Fitting a minibinder to a mixed polar and aromatic surface

A binder for this site must cover aromatic and aliphatic side chains that lie among charged groups and exposed loop backbone. Burying the nonpolar parts is favorable, but polar groups stripped of water generally need new partners. The target is a pyridoxamine 5'-phosphate oxidase N-terminal domain-containing protein from Micrococcales, and the binder is an 84-residue helical miniprotein. All structures and binding effects here are computed and would need confirmation by experiment.

Target sequence: MDETDHAADDTRLARGILDAATYVVLSTADADGVPWATPVWFAAERYRSLWWVSRPGARHSLNLAARPRFAAIAFDGAARPGTGQGLYLAGRATVVTAADDATHGLSLFTADLARQGADPFDPSLVGEGAAFRLYRAVVEQAWILDPRTGSDVRVPVTL

Starting binder sequence: SALSKLKEALKEVLEKSDTFEEFYKLLKGVDTKGLSELEKNVLEAIIIFYKNNPDKGIAMFKNLSKEERIEKVGRFANHASMFH

This is the structural model for those sequences.
């Protein structure tokens, strides 16, 4: 099997992890580099963007306002040791301010909540002046654990 | 539940209110001393929501029974508690 065949298999595996995940653990840092990690409920868009809703005063939101860099991980926290796989992500995330982008991202977020069985969500909860804001992460890099060797080696993957 | 004290306070406010204006005044006056940080954040989110959307508050009192209003605001609290 050549490198191209493994790449397609790896992409399929990584997409499967993201499709199955309800949350990612989002990692951010303040201006001094002090790290912060928090789960966020997200909606994925074409494996390129993640959308979520958070308070603008939350530490991860303040960190992103100062430094728009994130890392994230999706993994099965119930997996037994030695059996787990993970999707590791890195990129940039910002608050959504353009009205058309907000309408688009909120529609995706609402649809994802409905797909997961959550009660209807009023989008007026989110926006300028409201308690919550919409955020968009653009995934620039992704990795999985190498499925060929069974070792704890991260290999890059194109989502 | 994680929202039990807040939901009890919201129920009392809604039981005492016949109009949105009465509801909103009492809502802003809810005693927060016994509430958790999560409950305080959720209460704040509800106060901001009805400040920004008074038409939805008025419609709730026009169109829903007292029991339905309690249920609606309770679901709202559940939604607001999901975001951090």
């Amino acid at each position: 099997m050549d490198e191209t065949d493994h790449a397609a298999d790896d992409t399929r595996l990584a997409r499967g992890i993201l499709d199955a995940a309800t949350y990612v653990v989002l990692s951010t840092a303040d201006a001094d580099g002090v790290p912060w990690a928090t789960p966020v409920w997200f909606a994925a868009e074409r494996y390129r963007s993640l959308w979520w809703v958070s308070r603008p005063g939350a530490r991860h939101s303040l960190n992103l306002a100062a430094r728009p860099r994130f890392a994230a991980i999706a993994f099965d926290g119930a997996a037994r040791p030695g059996t787990g796989q993970g999707l590791y992500l890195a990129g940039r995330a910002t608050v959504v301010t353009a009205a058309d982008d907000a309408t688009h991202g909120l529609s995706l977020f609402t649809a994802d909540l409905a797909r997961q069985g959550a009660d209807p969500f009023d989008p007026s909860l989110v926006g300028e002046g409201a308690a919550f804001r919409l955020y968009r992460a653009v995934v620039e890099q992704a990795w999985i654990l190498d499925p060929r060797t069974g070792s704890d080696v991260r290999v890059p993957v194109t989502l | 539940s994680a929202l039990s004290k807040l939901k009890e306070a919201l129920k009392e406010v809604l039981e005492k209110s016949d109009t949105f204006e009465e509801f909103y005044k009492l809502l802003k006056g809810v005693d927060t001393k016994g509430l958790s940080e999560l409950e305080k954040n959720v209460l704040e989110a509800i106060i901001i929501f009805y400040k920004n959307n008074p038409d939805k508050g008025i419609a709730m009192f026009k169109n829903l029974s007292k029991e339905e209003r309690i249920e609606k605001v309770g679901r709202f609290a559940n939604h607001a508690s999901m975001f951090h």

The binder meets the target mainly through its third and fifth helices and its C-terminal tail. Each trial is made on the best design so far and compared with it.

The first trial, F49->H, replaces a third-helix ring that rests against the target's D122, S124 and L125. Once it is introduced, the binder is predicted to bind more weakly. The histidine only grazes S124, and the binder's A45 loses the target's F132. A smaller, more polar ring probably covers L125 less well.

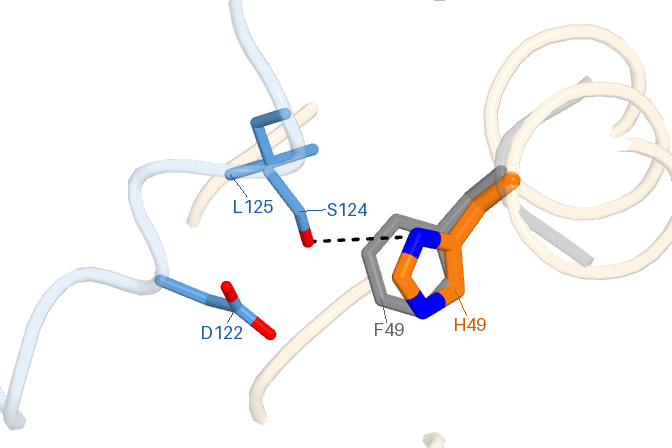
F49->H near the target's D122, S124 and L125, with the old side chain in gray, the new one in orange and target residues in blue. In every panel, a dashed line is a polar contact in that particular model; the description keeps to bonds found in a majority of the models.

The edit F76->W enlarges a fifth-helix residue that has no steady target contact. The computed verdict for binding is impairment. The tryptophan reaches the target's L125, but the binder's F49 loses L125 and D122, and its A45 loses F132. The indole seems to gain its place at the expense of its neighbors.

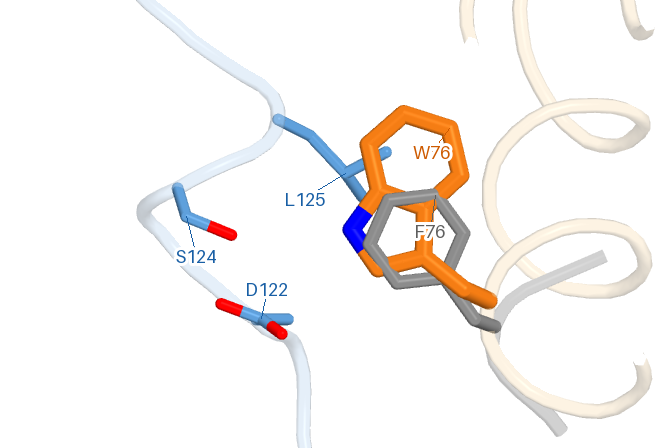
F76->W with the target's D122, S124 and L125.

The next trial is N52->D/R75->P/F83->L. The binder's N52 hydrogen-bonds to the backbone of the target's G129, R75 lies against D119, and F83 in the tail sits among V53, F109, F121 and F132. The combination seems to diminish predicted affinity greatly, and no reliable bound arrangement emerges. Aspartate lacks the amide donor, proline can disrupt a helix, and leucine fills less space, but their effects cannot be separated.

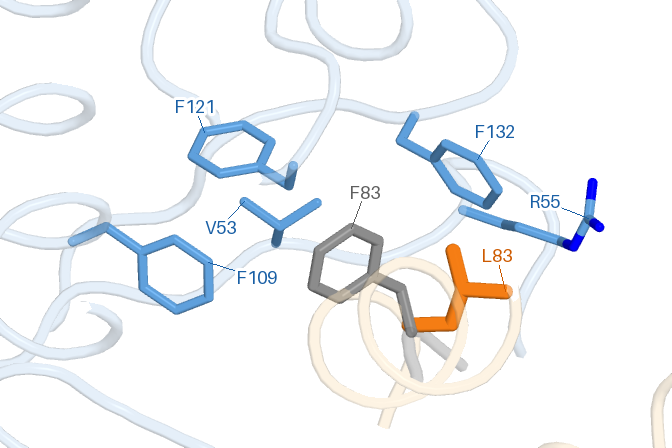
F83->L with the target's V53, R55, F109, F121 and F132.

In the third helix, A45->K replaces a methyl group that touches the target's F132. The modelled binder becomes far weaker and has no dependable placement on the target. There is probably too little room here for a long, charged side chain.

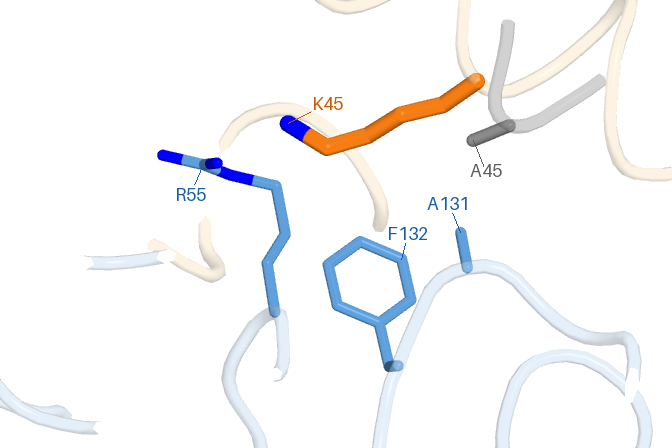
A45->K with the target's R55, A131 and F132.

The edit N52->K removes the amide that bonds to the target's G129 backbone. The predicted verdict is essentially no change. Lysine bonds to the backbone of the target's E128 instead, while the binder's N41 loses contact with R55. The target loop apparently accepts donors of different lengths. The starting sequence remains the best design so far.

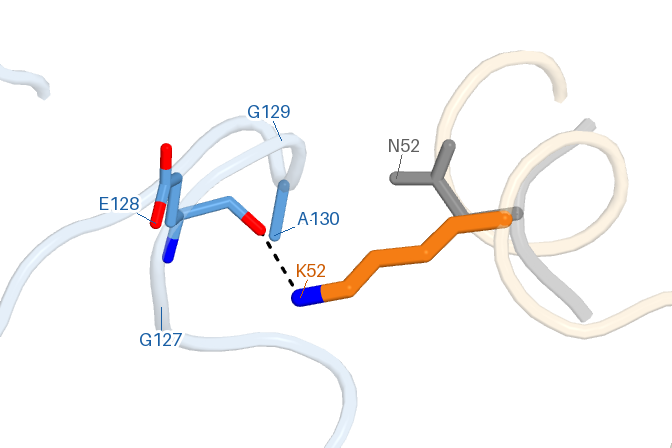
N52->K beside the target's G127, E128, G129 and A130.

In the fifth helix, H79->L replaces a histidine that bonds to the backbone of the target's D119 and P120 and touches both, along with F121. The edit seems to enhance predicted affinity greatly and is carried forward. Leucine keeps contact with D119 and F121 without the hydrogen bonds. The binder's R75 now forms a salt bridge with D119, although its N41 loses a backbone bond to R55. Histidine's bonds may not have repaid the cost of burying a polar ring, and leucine may also let R75 settle more favorably.

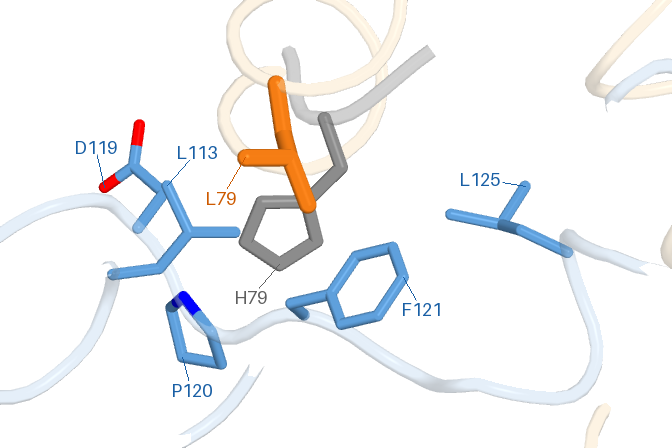
H79->L with the target's L113, D119, P120, F121 and L125.

The edit N53->A shortens a loop residue, just after the third helix, that only brushes the target's S124. The binder is predicted to become much weaker. Alanine makes no steady contact, but so small a loss does not explain the result. Asparagine often stabilizes turns and may help shape this loop.

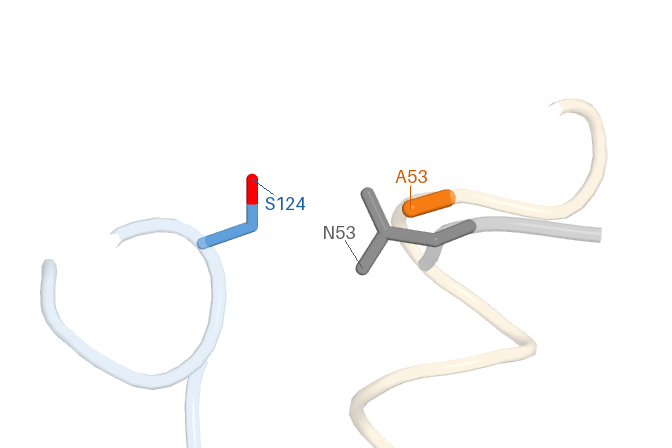
N53->A near the target's S124.

The following trial is D55->E/M82->K/H84->Q. The binder's D55 has no steady contact, M82 lies against the target's W41, and the backbone of the terminal H84 bonds to the target's S54 and R55. The computed verdict is improvement, and all three edits are kept. E55 stays clear of the target, K82 still meets W41, and the backbone of Q84 bonds to S54 and H60. Lysine can lay its methylene chain along an indole while its charge stays solvated, but no single edit can be credited.

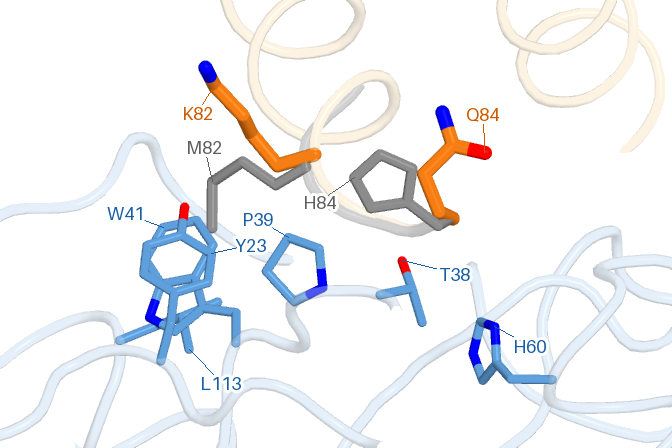
H84->Q/M82->K with the target's Y23, T38, P39, W41, H60 and L113.

The trial N41->E/A45->H/F76->M alters binder residues that touch the target's R55, F132 and L125, respectively, the last being a contact that F76 has acquired along the way. Predicted affinity falls sharply, and the complex cannot be placed with confidence. Crowding at position 45 would fit the earlier lysine result, though either other edit may contribute.

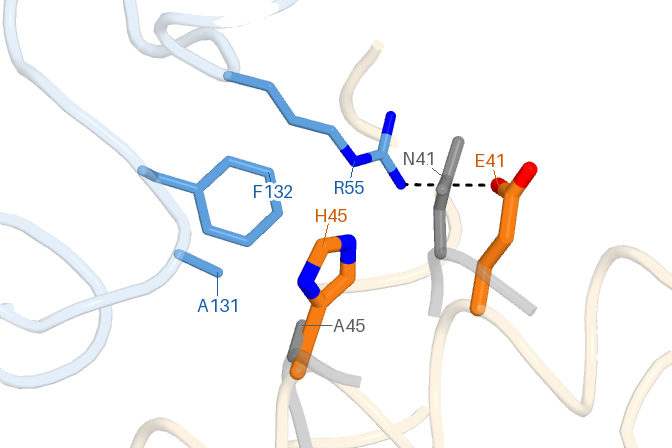
A45->H/N41->E with the target's R55, A131 and F132.

The edit A80->L enlarges a fifth-helix alanine that touches the target's F132. The modelled binder becomes tighter, and the leucine is retained. It spans the target's L125 and F132, probably filling nonpolar space that alanine leaves open. The binder's N53 gains a hydrogen bond to S124, and both Q84 and the F83 backbone bond to R55. In exchange, F49 and K56 lose the target's S124, and L79 loses its steady contact with D119.

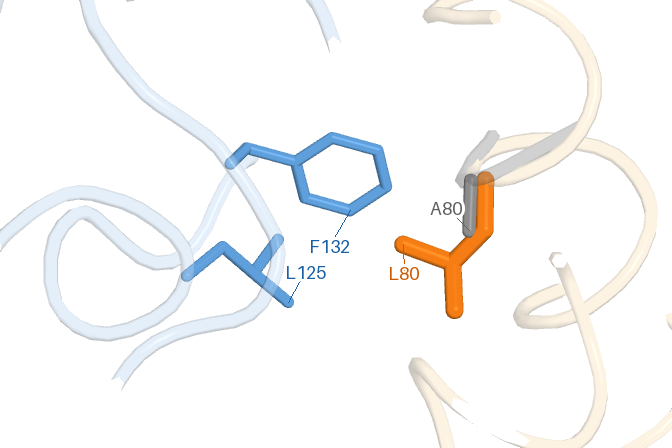
A80->L with the target's L125 and F132.

The edit N52->R again replaces the binder's link to the target's G129 backbone. The computed verdict is no appreciable change, so asparagine stays. Arginine bonds to the E128 backbone and lies along G129 and A130. As with lysine, one backbone partner seems to substitute for another, and the added contact brings no evident benefit.

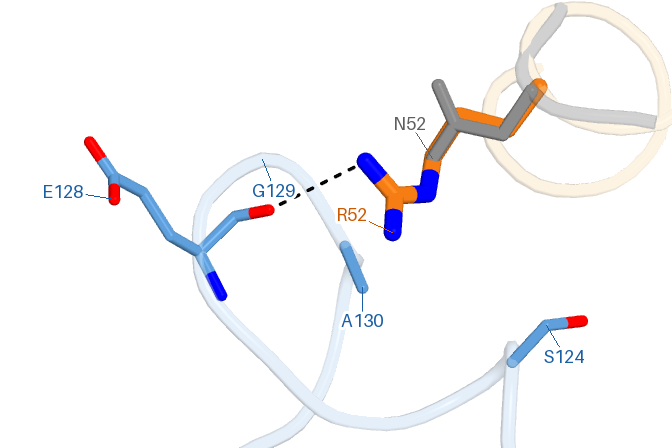
N52->R with the target's S124, E128, G129 and A130.

At the C-terminus, Q84->Y replaces a glutamine that hydrogen-bonds to the target's R55. The edit seems to diminish predicted affinity. Tyrosine rests against R55 and F132, and the binder's F83 gains contact with W41, but neither binder residue now bonds to R55. The extra surface apparently does not make up for this polar anchoring.

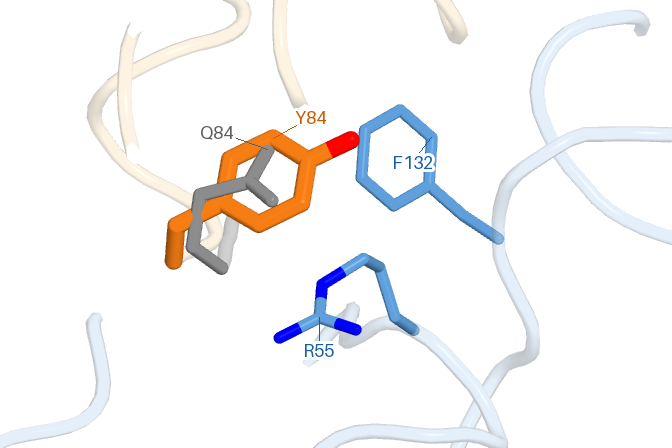
Q84->Y with the target's R55 and F132.

The edit F83->Y adds a hydroxyl to the ring now enclosed by the target's V53, F109, L113, F121 and F132, at a position whose backbone bonds to R55. The binder is expected to become weaker. Tyrosine keeps its ring contacts except for L113, and the bonds from positions 83 and 84 to R55 disappear. The hydroxyl probably suits this nonpolar pocket poorly and shifts the tail.

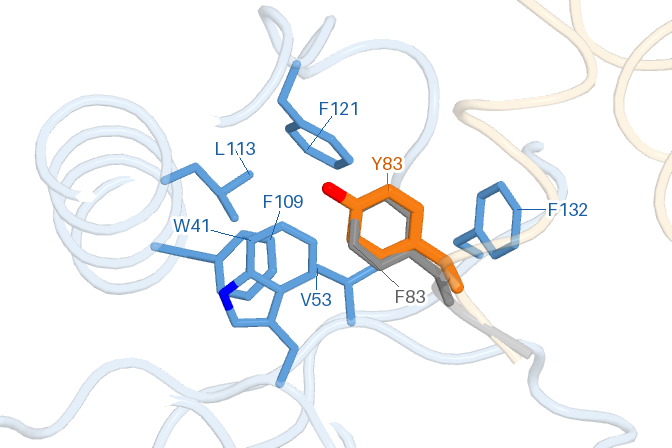
F83->Y with the target's V53, W41, F109, L113, F121 and F132.

In F76->W/L79->F/F83->Y, the binder's F76 starts against the target's L125, L79 by now only skims D119 and P120, and F83 occupies its pocket. The predicted verdict is severe impairment. W76 still touches L125, F79 meets D119 and F121, and Y83 loses L113 but keeps its backbone bond to R55. Three larger side chains may overcrowd the site. The edits at 76 and 83 were each unfavorable alone, so the effect of F79 remains unknown.

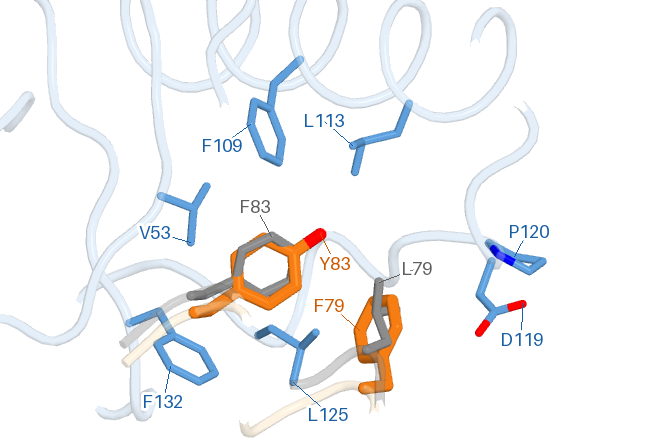
F83->Y/L79->F with the target's V53, F109, L113, D119, P120, L125 and F132.

The edit K82->Y replaces the lysine lying against the target's W41. It seems to leave predicted affinity intact and is not adopted. Tyrosine makes the same contact, which suggests that W41 accepts a ring about as readily as a long chain.

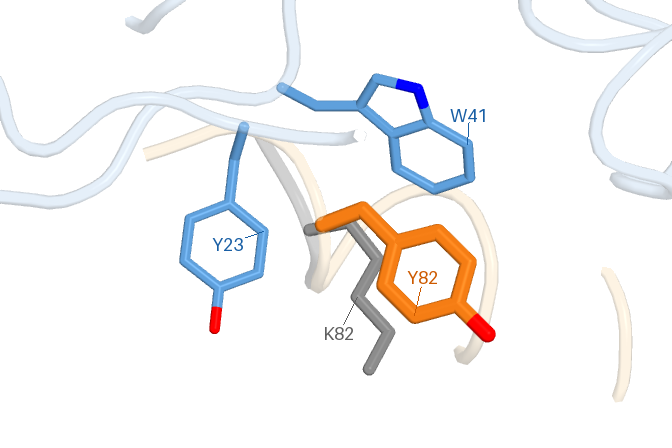
K82->Y with the target's Y23 and W41.

The best design overall carries D55->E/H79->L/A80->L/M82->K/H84->Q. Its interface is modelled with confidence, and it is predicted to bind far better than the starting design.

Final binder sequence: SALSKLKEALKEVLEKSDTFEEFYKLLKGVDTKGLSELEKNVLEAIIIFYKNNPEKGIAMFKNLSKEERIEKVGRFANLLSKFQ

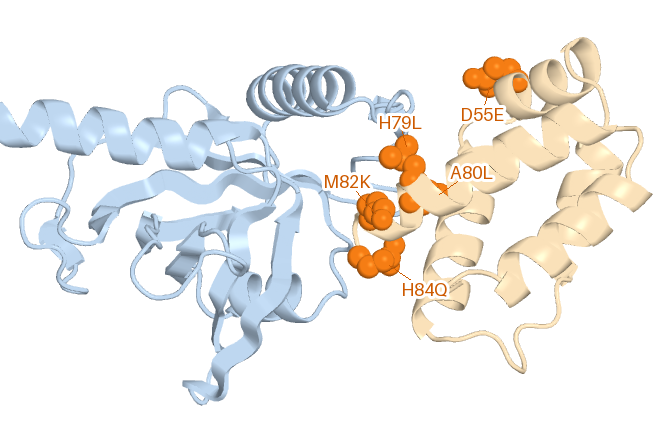
The final complex, with the target in pale blue, the binder in pale orange and side chains that differ from the start as orange spheres.

For this target, the predictions favor a closely fitted nonpolar core. Binder position 83 suits phenylalanine in the pocket formed by the target's V53, F109, L113, F121 and F132. Phenylalanines at 49 and 76 and leucine at 80 cover the target's L125, with L80 and a small alanine at 45 meeting F132. Position 79 favors leucine over histidine, even at the price of hydrogen bonds.

Around this core, the favored design pairs the binder's R75 and K56 with the target's D119 and D122, keeps asparagine at 53 beside S124, and ties positions 83 and 84 to R55 through hydrogen bonds. Position 52 tolerates asparagine, lysine or arginine, and position 82 lysine or tyrosine. The predictions argue against a long, charged residue at 45, histidine at 49, alanine at 53, tryptophan at 76, and tyrosine at 83 or 84.